Interviewer: One glutamate on a helix stands out at this site, an acidic side chain with two of the antibody's tryptophans against it. What are the two partners?

Designer: The target is a putative monooxygenase from Paracoccaceae, possibly one domain of it. The binder is an antibody Fv, with heavy chain HC and light chain LC. The structures are modelled, and every effect on binding described here comes from a computed interface score, not from a measurement. Numbering runs sequentially along each chain.

Target sequence: MALTILAQVRAVSGTEDQTRAEMTKLLAPTRAEAGCLFYDFYADNNDPCLFLFFEEWESRAHLEAHLQSPHLQACRAATADLGLTWVVNELSKVE

Starting antibody: VH: QVQLVQSGAEVKKPGSSVKVSCKASGYTFTDNSINWVRQAPGQGLEWMGWIDPETGIIYYNPKFKGRVTITADKSTSTAYMELSSLRSEDTAVYYCARYEWGVGMDYWGQGTTVTVSS VL: DIVMTQSPDSLAVSLGERATINCRSSQSLPYMFGGYFLEWYQQKPGQPPKLLIYKASTRASGVPDRFSGSGSGTDFTLTISSLQAEDVAVYYCFHSQSGSLTFGGGTKVEIK

Predicted starting complex, target first:
């Protein structure tokens, strides 16, 4: 069954624009990956440091391949000094 | 009751290839990825790659630069690792391990000793 | 790539005393799916590795209570609260997600 993922990225104050720019670079290559059903990026309307990805993957192996992808590694390298924190949840639809 | 049973020890010459098998039993083979890990004498553990038998998705450690090929045969519940262009530094014990998502490599094969010598 | 650095390389501890092993990642590990994907493995001579701890702090099935894991972000610790003779082994940390599936260099634990 498909996997539903919600990823939260919290930027340190003053790094919001750089964080947004680097996260936006993930969109096109991630959407092109095998098994990516959707991959959508959001900024919180009230907290400028909070960003979210809402994702769906065809299988766990496809998600694992994404987590090891060159574009995600490049993003991690580009943001390594920004102090980002990530919280990632796998979700089940309740209703 | 989960078991991973590997093929026997091999002695190989430099430049040749070795193919190690890993037969799984006691669980549904397609439910978990199989990882390959090696250990040179007196050295630490080195991750080589994994395969998801359900989808056929494979990931390799780039350090092997295309020398490793990992496959799985669903009909026999067997994973394979082939290492080509062998060098003396490829002398190691090669392990297969089942990976359980969110847990880790919870079951390991007994290891296969590969000796590369001229 | 994320590099896992263990310290110390070797450690001698008296029977019944505490052993502490550290593992540091080169980048902060994400908090994923209820934990950090950081595992500890024990390897006795001539045997395959055995999973001890997963998600940084959860003991695997059958692992004695004297083994505990802790840590977050970049800094993780395996503690053996009261070393037993059967705990003589090499211990490895492993990051099982995020680009580079890598082991730490290992920590050999011996009885002093």
């Amino acid at each position: 069954m498909a996997l539903t993922i919600l990823a939260q990225v919290r930027a340190v104050s003053g790094t919001e624009d750089q964080t947004r720019a680097e996260m936006t670079k993930l969109l096109a290559p991630t959407r092109a990956e095998a098994g990516c059903l959707f991959y959508d990026f959001y900024a919180d309307n009230n907290d400028p440091c909070l960003f979210l990805f809402f994702e769906e993957w065809e299988s766990r192996a496809h998600l694992e391949a994404h987590l090891q992808s060159p574009h995600l590694q490049a993003c991690r390298a580009a943001t390594a000094d920004l102090g980002l924190t990530w919280v990632v949840n796998e979700l089940s639809k309740v209703e | 009751q989960v078991q991973l049973v590997q093929s026997g020890a091999e002695v190989k010459k430099p430049g040749s290839s070795v193919k190690v098998s890993c037969k799984a039993s006691g669980y549904t083979f397609t439910d978990n990825s199989i990882n390959w890990v090696r250990q040179a004498p007196g050295q630490g553990l080195e991750w080589m790659g994994w395969i998801d038998p359900e989808t056929g998705i494979i990931y390799y450690n780039p350090k092997f630069k295309g020398r490793v090929t990992i496959t799985a045969d669903k009909s026999t519940s067997t994973a394979y690792m082939e290492l080509s262009s062998l060098r003396s530094e490829d002398t190691a014990v090669y392990y297969c391990a089942r990976y359980e998502w969110g847990v880790g490599m919870d079951y390991w094969g007994q290891g296969t000793t590969v000796t590369v010598s001229s | 790539d994320i590099v896992m650095t263990q310290s110390p390389d070797s450690l001698a501890v008296s029977l019944g005393e505490r052993a502490t092993i550290n593992c540091r990642s080169s980048q902060s590990l994400p908090y994923m799916f209820g934990g950090y994907f950081l595992e500890w493995y024990q390897q006795k001579p001539g045997q395959p590795p055995k999973l001890l701890i997963y998600k940084a702090s959860t003991r695997a099935s059958g692992v004695p209570d004297r083994f505990s894991g802790s840590g977050s972000g970049t800094d993780f610790t395996l503690t053996i609260s009261s070393l037993q003779a059967e705990d003589v082994a090499v211990y490895y940390c492993f990051h099982s997600q995020s680009g580079s599936l890598t082991f730490g260099g290992g920590t050999k634990v011996e009885i002093k």

Interviewer: Where does that glutamate sit, and what surrounds it?

Designer: It is target Glu64. HC Trp50 and Trp101 rest against it, and Trp101 also covers target Arg60. HC Asp52 and Ile57 meet Ala61 nearby, while HC Tyr59 and LC Leu101 reach Gln68. LC Gly99 bonds backbone to backbone with Leu67. On the neighboring strands, LC Phe33 lies against Ile5 and Val88, and LC Tyr31 pairs through its backbone with Trp86 and Val88. This antibody is the first reference, meaning the best design so far.

Interviewer: Trial 1 makes HC W101F/LC Y31S/LC G99H, one mutation in the heavy chain's third loop and two in light-chain loops. What happens?

Designer: The set is predicted to be very harmful, so the reference stays. Before, Trp101 covers Arg60 and Glu64, while Tyr31 and Gly99 supply backbone hydrogen bonds. Afterwards the model no longer places the antibody with confidence, so there are no new contacts to read. All three positions touch the target, and the trial cannot say which one matters most.

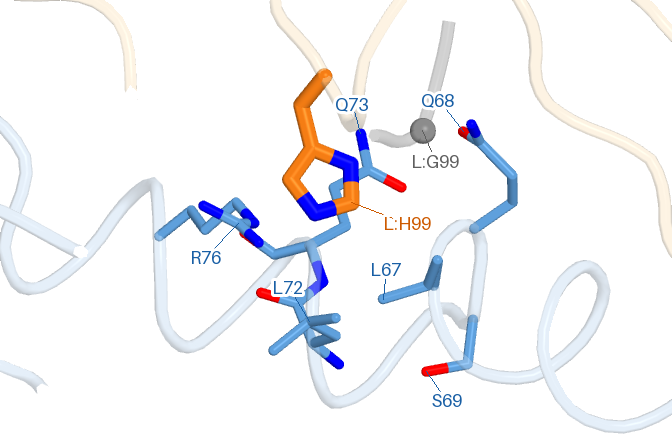
LC G99H in trial 1, with the old side chain gray, the new one orange and target residues such as Leu67, Gln68 and Arg76 blue. Dashes in these pictures mark polar contacts in a single prediction; the discussion ignores those that don't recur across predictions.

Interviewer: Trial 2 takes the same reference and makes HC T55A/HC Y59F/LC F33E. Does a glutamate work where a phenylalanine was?

Designer: Together, these are predicted to be harmless, with no real gain, and the reference is unchanged. Phe59 still covers Gln68, as Tyr59 does, and position 55 has only marginal contact either way. LC Phe33 gives up its greasy contacts with Ile5 and Val88. Glu33 forms a salt bridge with target Arg60 instead, but it also sits near Glu90, another negative charge. A plausible inference is that the attraction and the repulsion roughly offset each other.

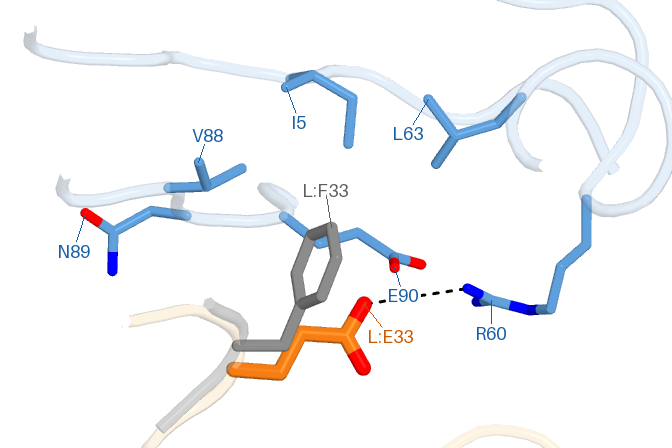
LC F33E in trial 2, shown with target residues including Arg60, Val88 and Glu90.

Interviewer: Trial 3 makes HC Y59H/LC P30M/LC L101I. Two of those positions sit over Gln68. How does it fare?

Designer: It is predicted to be very harmful, and the reference stays. Tyr59 and Leu101 both lie against Gln68 beforehand, while Pro30 only grazes Trp86. The mutated antibody has no trustworthy placement in the model. Losing the larger tyrosine ring may contribute, but that is an inference, and the three mutations cannot be separated.

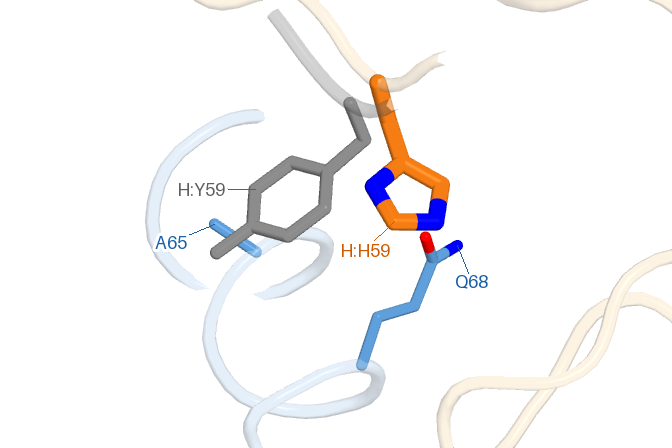
HC Y59H in trial 3, shown with target Ala65 and Gln68.

Interviewer: Trial 4 makes HC T55V/HC I57T/LC Y31K. What does the lysine do beside the strand?

Designer: The combination is predicted to be harmless, about level with the reference, which stays. Lys31 keeps the backbone bonds to Trp86 and Val88 and adds contact with Val87. In the second heavy-chain loop, Val55 now rests on Ala61, while Thr57 loses Ile57's hold on Ala61 and His62. LC Gly99 also loses its backbone bond to Leu67, though LC Ser98 gains one to that residue's backbone. Contacts gained and lost seem to balance.

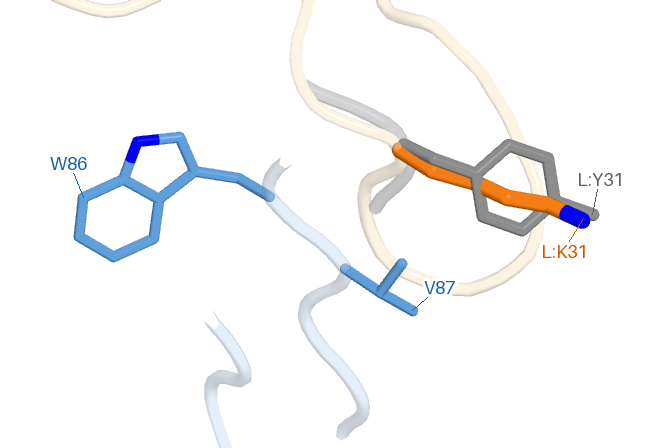
LC Y31K in trial 4, shown with target Trp86 and Val87.

Interviewer: Trial 5 makes HC D52T/LC Y31T/LC S98D. Arg76 is close to position 98, so what does the aspartate bring?

Designer: The set is predicted to be very harmful, and the reference stays. Asp52 starts against Ala61, Tyr31 holds its strand bonds, and Ser98 only brushes Leu67 and Arg76. After the mutations the model gives no reliable placement. Opposite charges at 98 and Arg76 might look promising, but no contact is available to show whether they meet, and the cause stays open.

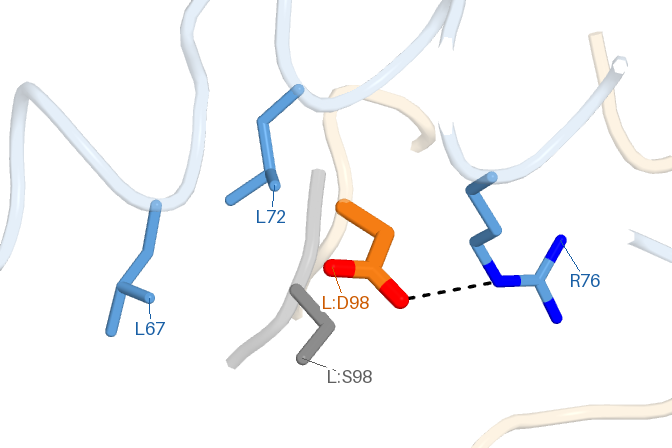
LC S98D in trial 5, shown with target Leu67, Leu72 and Arg76.

Interviewer: Trial 6 makes HC S33K/LC Q97L/LC S98A. That puts a lysine in the first heavy-chain loop. What follows?

Designer: This set is predicted to be helpful, and all three mutations carry forward into a new reference. Ser33 has no lasting contact, whereas Lys33 lies along Glu64 and forms a salt bridge with it. Leu97 settles on Leu67, where Gln97 has only slight contact, and Ala98 remains peripheral. The strand bonds of LC Tyr31 disappear, so not everything improves. Opposite charge at Glu64 and a greasy match at Leu67 are the likely reasons, though the trial doesn't separate them.

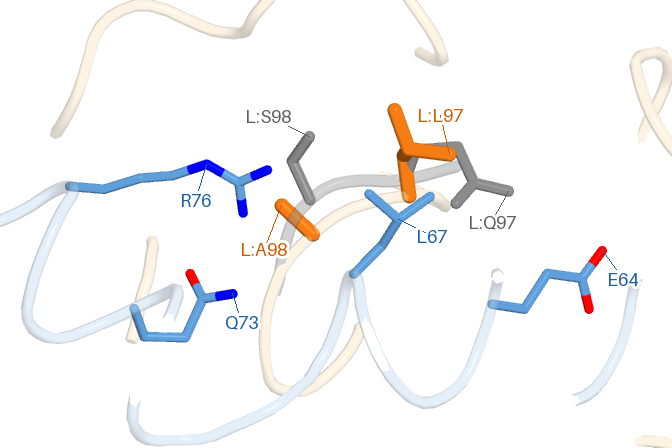
LC Q97L and S98A in trial 6, shown with target Glu64, Leu67, Gln73 and Arg76.

Interviewer: From that new reference, trial 7 makes HC Y59S/LC G99Q/LC L101T. What becomes of the contacts around Gln68?

Designer: The mutations are predicted to be harmful, so the reference stays. In it, Tyr59 covers Ala65 and Gln68, and its side chain bonds to the backbone of Gln68. Ser59 only grazes that residue, and Thr101 loses Leu101's hold on it. Gln99 touches Gln68 and Gln73, but Gly99's backbone bonds are gone. The bonds of Tyr31 to the strand return without rescuing the design. Serine is probably too small to replace tyrosine's contact area.

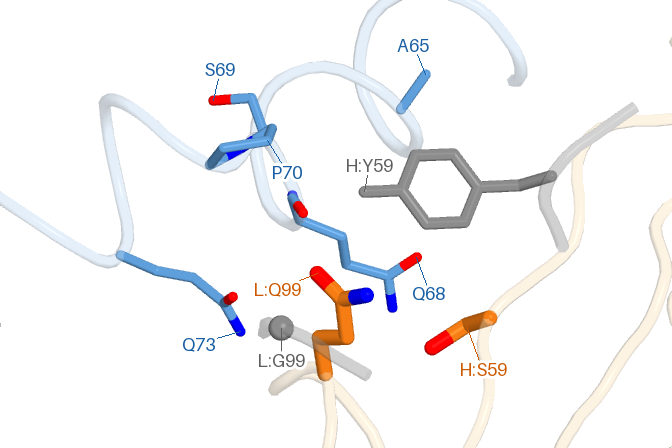
LC G99Q and HC Y59S in trial 7, shown with target residues including Ala65, Gln68 and Gln73.

Interviewer: Trial 8 makes HC I57P/HC Y59S/LC G99V. How does the heavy chain's second loop respond?

Designer: Poorly: the set is predicted to be harmful, and the reference stays. Neither Pro57 nor Ser59 keeps a lasting contact, so the cover over Ala61, His62 and Ala65 goes. Trp50 leaves Ala61 and Glu64 for Gln68, and Asp52 also leaves Ala61. Val99 does find Gln73 and Arg76, but Gly99's backbone bonds vanish. The shared loss of contact area is a reasonable inference for the result.

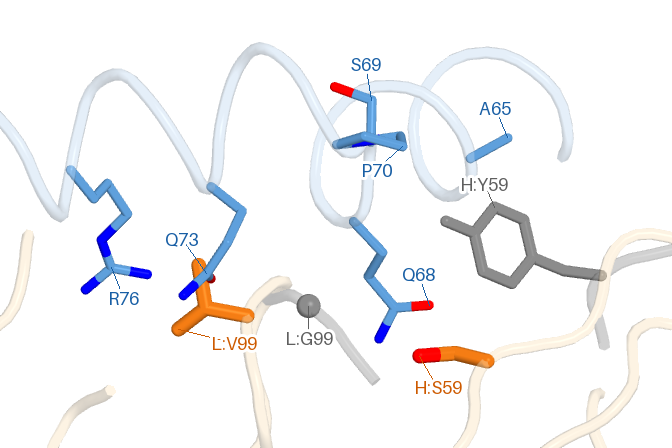
LC G99V and HC Y59S in trial 8, shown with target residues including Ala65, Gln68, Gln73 and Arg76.

Interviewer: Trial 9 makes HC Y59R/LC A98P/LC L101I. Can a long, charged side chain stand in for the tyrosine?

Designer: Not on this prediction: the trio is predicted to be harmful, and the reference stays. Arg59 still lies on Gln68 but loses Ala65 and the side-chain bond to Gln68's backbone. Pro98 gains contact with Glu64 and Leu67, yet Ile101 loses Leu101's hold on Gln68. Arginine reaches the site but lacks tyrosine's aromatic ring, which may be part of the cost.

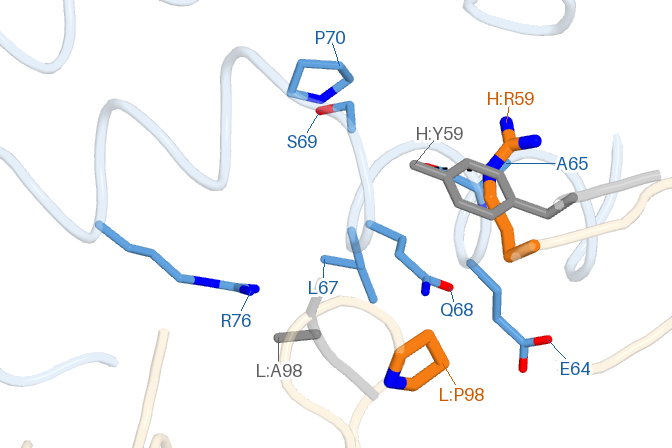
HC Y59R and LC A98P in trial 9, shown with target residues including Glu64, Ala65, Leu67 and Gln68.

Interviewer: Trial 10 makes HC I58T/LC Y31K/LC S100T, all at positions with little or no contact in the reference. Does it matter?

Designer: It does: the set is predicted to be helpful, and all three mutations carry forward into a new reference. The contacts don't explain why. Thr58 and Thr100 have no lasting contact with the target, Lys31 only grazes Trp86 as Tyr31 does, and LC Phe33 even loses Leu63. No single mutation can take the credit.

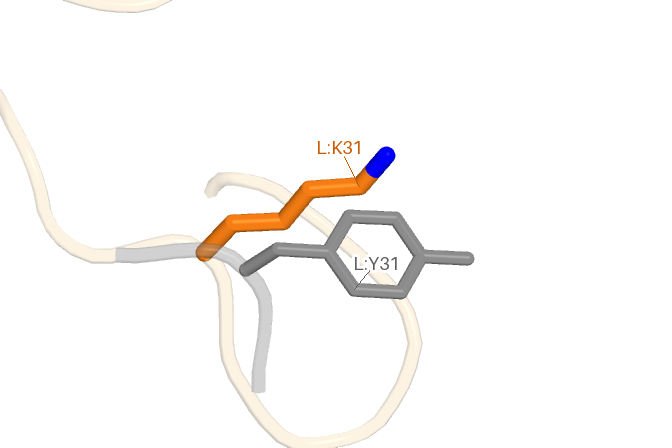
LC Y31K in trial 10, with no target residue close enough to be drawn.

Interviewer: Trial 11 makes HC W101V/LC L97Q/LC A98D. What does that do to the reference?

Designer: It is predicted to be very harmful, and the reference stays. Trp101 covers Arg60 and Glu64 beforehand, and Leu97 lies on Leu67. The mutated design loses any dependable placement. Valine is much smaller than tryptophan, and glutamine is a poorer match for a greasy leucine, so both may contribute.

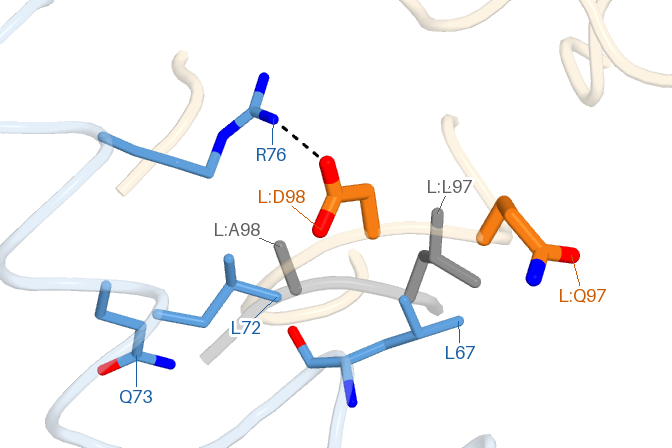
LC L97Q and A98D in trial 11, shown with target Leu67, Leu72, Gln73 and Arg76.

Interviewer: Trial 12 makes HC Y99K/LC L97N/LC L101Q. The new lysine starts near Glu64. Is that enough to help?

Designer: No, the set is predicted to be very harmful, and the reference stays. Tyr99 only brushes Glu64 at the outset, while Leu97 and Leu101 hold Leu67 and Gln68. The model again cannot settle on a placement. Replacing two greasy side chains with polar ones is a likely cost, but the contribution of Lys99 stays unknown.

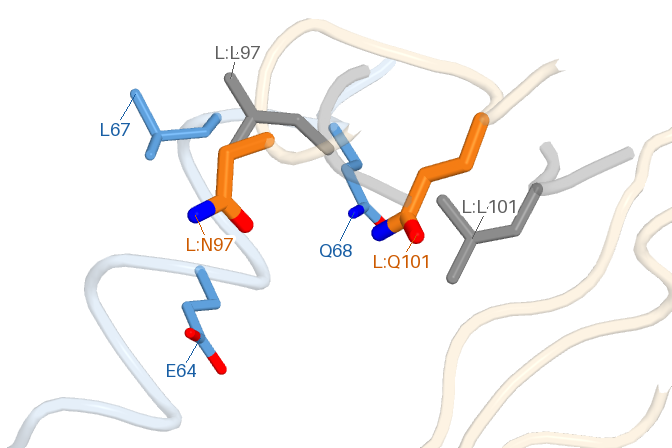
LC L97N and L101Q in trial 12, shown with target Glu64, Leu67 and Gln68.

Interviewer: Trial 13 keeps to the light chain with LC P30G/LC G99T/LC L101P. What does it show?

Designer: It is predicted to be very harmful, and the reference stays. Gly99 loses its backbone bond to Gln68, and Thr99 offers only light touches. Pro101 scarcely reaches Gln68, where Leu101 sits firmly. On the heavy chain, Trp50 loses Ala61 and Tyr59 loses Ala65. Weaker cover of Gln68 is the simplest inference.

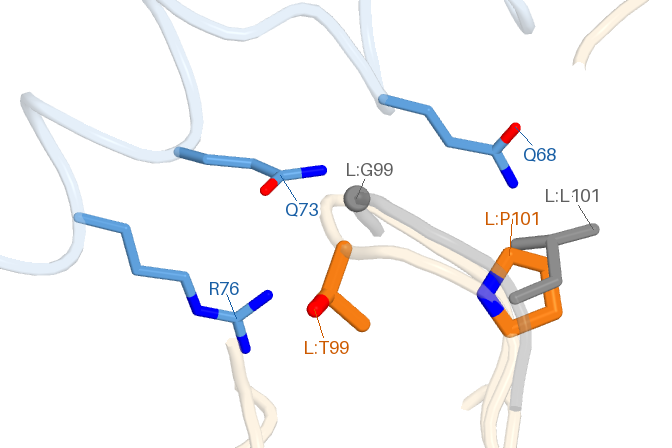
LC G99T and L101P in trial 13, shown with target Gln68, Gln73 and Arg76.

Interviewer: Trial 14 makes HC K33Q/HC W101F/LC L97Q. What remains around Glu64?

Designer: Some contact remains, but the set is predicted to be very harmful, and the reference stays. Gln33 keeps a hydrogen bond to Glu64 without the salt bridge, and Phe101 still covers Arg60 and Glu64. Gln97 has only slight contact with Leu67, and Leu101 loses Gln68. Losing lysine's positive charge beside Glu64 probably costs something, though its share is unclear.

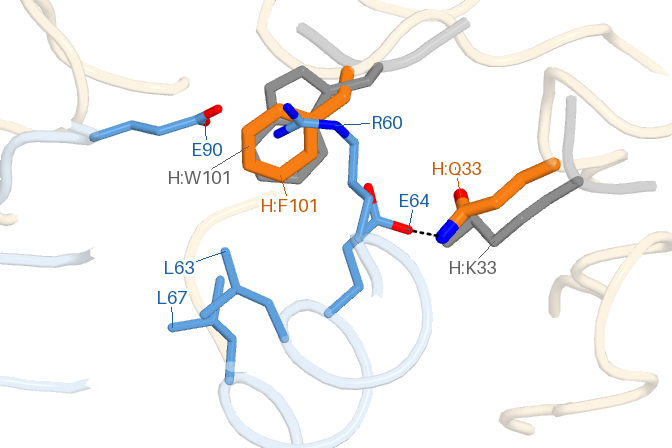
HC K33Q and W101F in trial 14, shown with target residues including Arg60, Glu64 and Leu67.

Interviewer: Trial 15 makes HC I57L/HC W101F/LC L97Q. How does this one come out?

Designer: It is predicted to be very harmful, and the reference stays. Leu57 keeps Ala61 and His62, and Phe101 keeps Arg60 and Glu64. The clearest loss is Leu97's hold on Leu67, which polar Gln97 only grazes. That may contribute, but the contacts don't fully explain so large a drop.

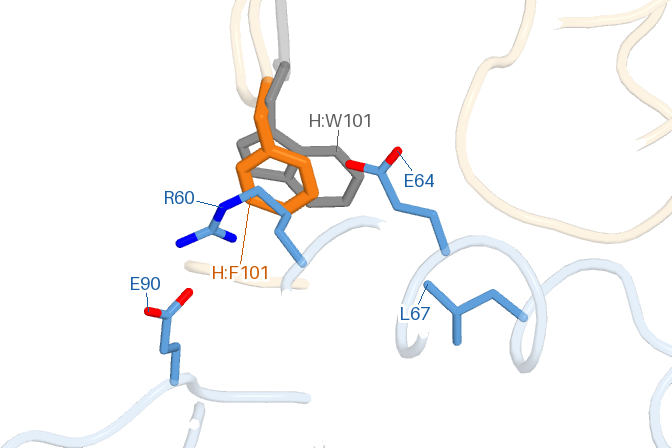
HC W101F in trial 15, shown with target Arg60, Glu64, Leu67 and Glu90.

Interviewer: Which design finishes as the overall best?

Designer: The reference from trial 10, carrying HC S33K/HC I58T/LC Y31K/LC Q97L/LC S98A/LC S100T. It is predicted to be far better than the start, with moderate confidence in its modelled interface.

Final antibody: VH: QVQLVQSGAEVKKPGSSVKVSCKASGYTFTDNKINWVRQAPGQGLEWMGWIDPETGITYYNPKFKGRVTITADKSTSTAYMELSSLRSEDTAVYYCARYEWGVGMDYWGQGTTVTVSS VL: DIVMTQSPDSLAVSLGERATINCRSSQSLPKMFGGYFLEWYQQKPGQPPKLLIYKASTRASGVPDRFSGSGSGTDFTLTISSLQAEDVAVYYCFHSLAGTLTFGGGTKVEIK

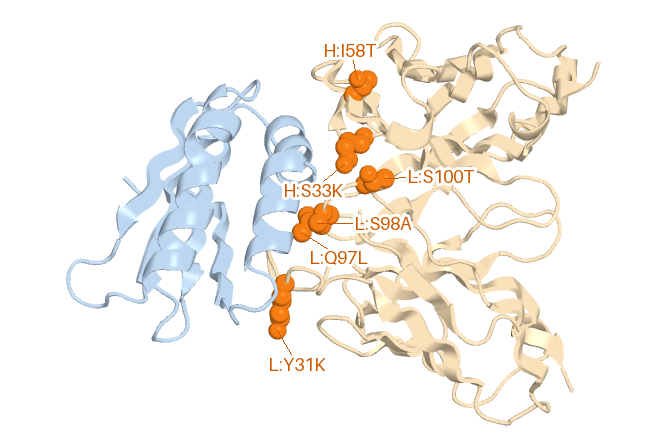
The whole final complex, target pale blue and binder pale orange, with the side chains that differ from the start as orange spheres.

Interviewer: So what does this target want from a binder?

Designer: The predictions favor a positive charge at HC 33 facing Glu64, beside large aromatic side chains at HC 50 and 101. Every set that replaces Trp101 is predicted to be very harmful, even when Phe101 keeps the same contacts. At HC 59 they favor an aromatic ring over Ala65 and Gln68: phenylalanine appears in a harmless set, while histidine, serine and arginine appear only in harmful ones.

On the light chain, they favor leucine at 97 against Leu67 and leucine at 101 against Gln68, and glycine at 99, where the backbone does the bonding. Every set replacing one of these in the improved design is predicted to be harmful. Position 98 seems to suit small, uncharged alanine; both sets with aspartate there fail badly. Position 31 accepts lysine, while the sets with serine or threonine do not hold up.

What to avoid, then, is shrinking the aromatics, putting polar groups over Leu67, or adding side chains at LC 99. The doubt is that every mutation is tried in company, so these are patterns across sets, not isolated effects.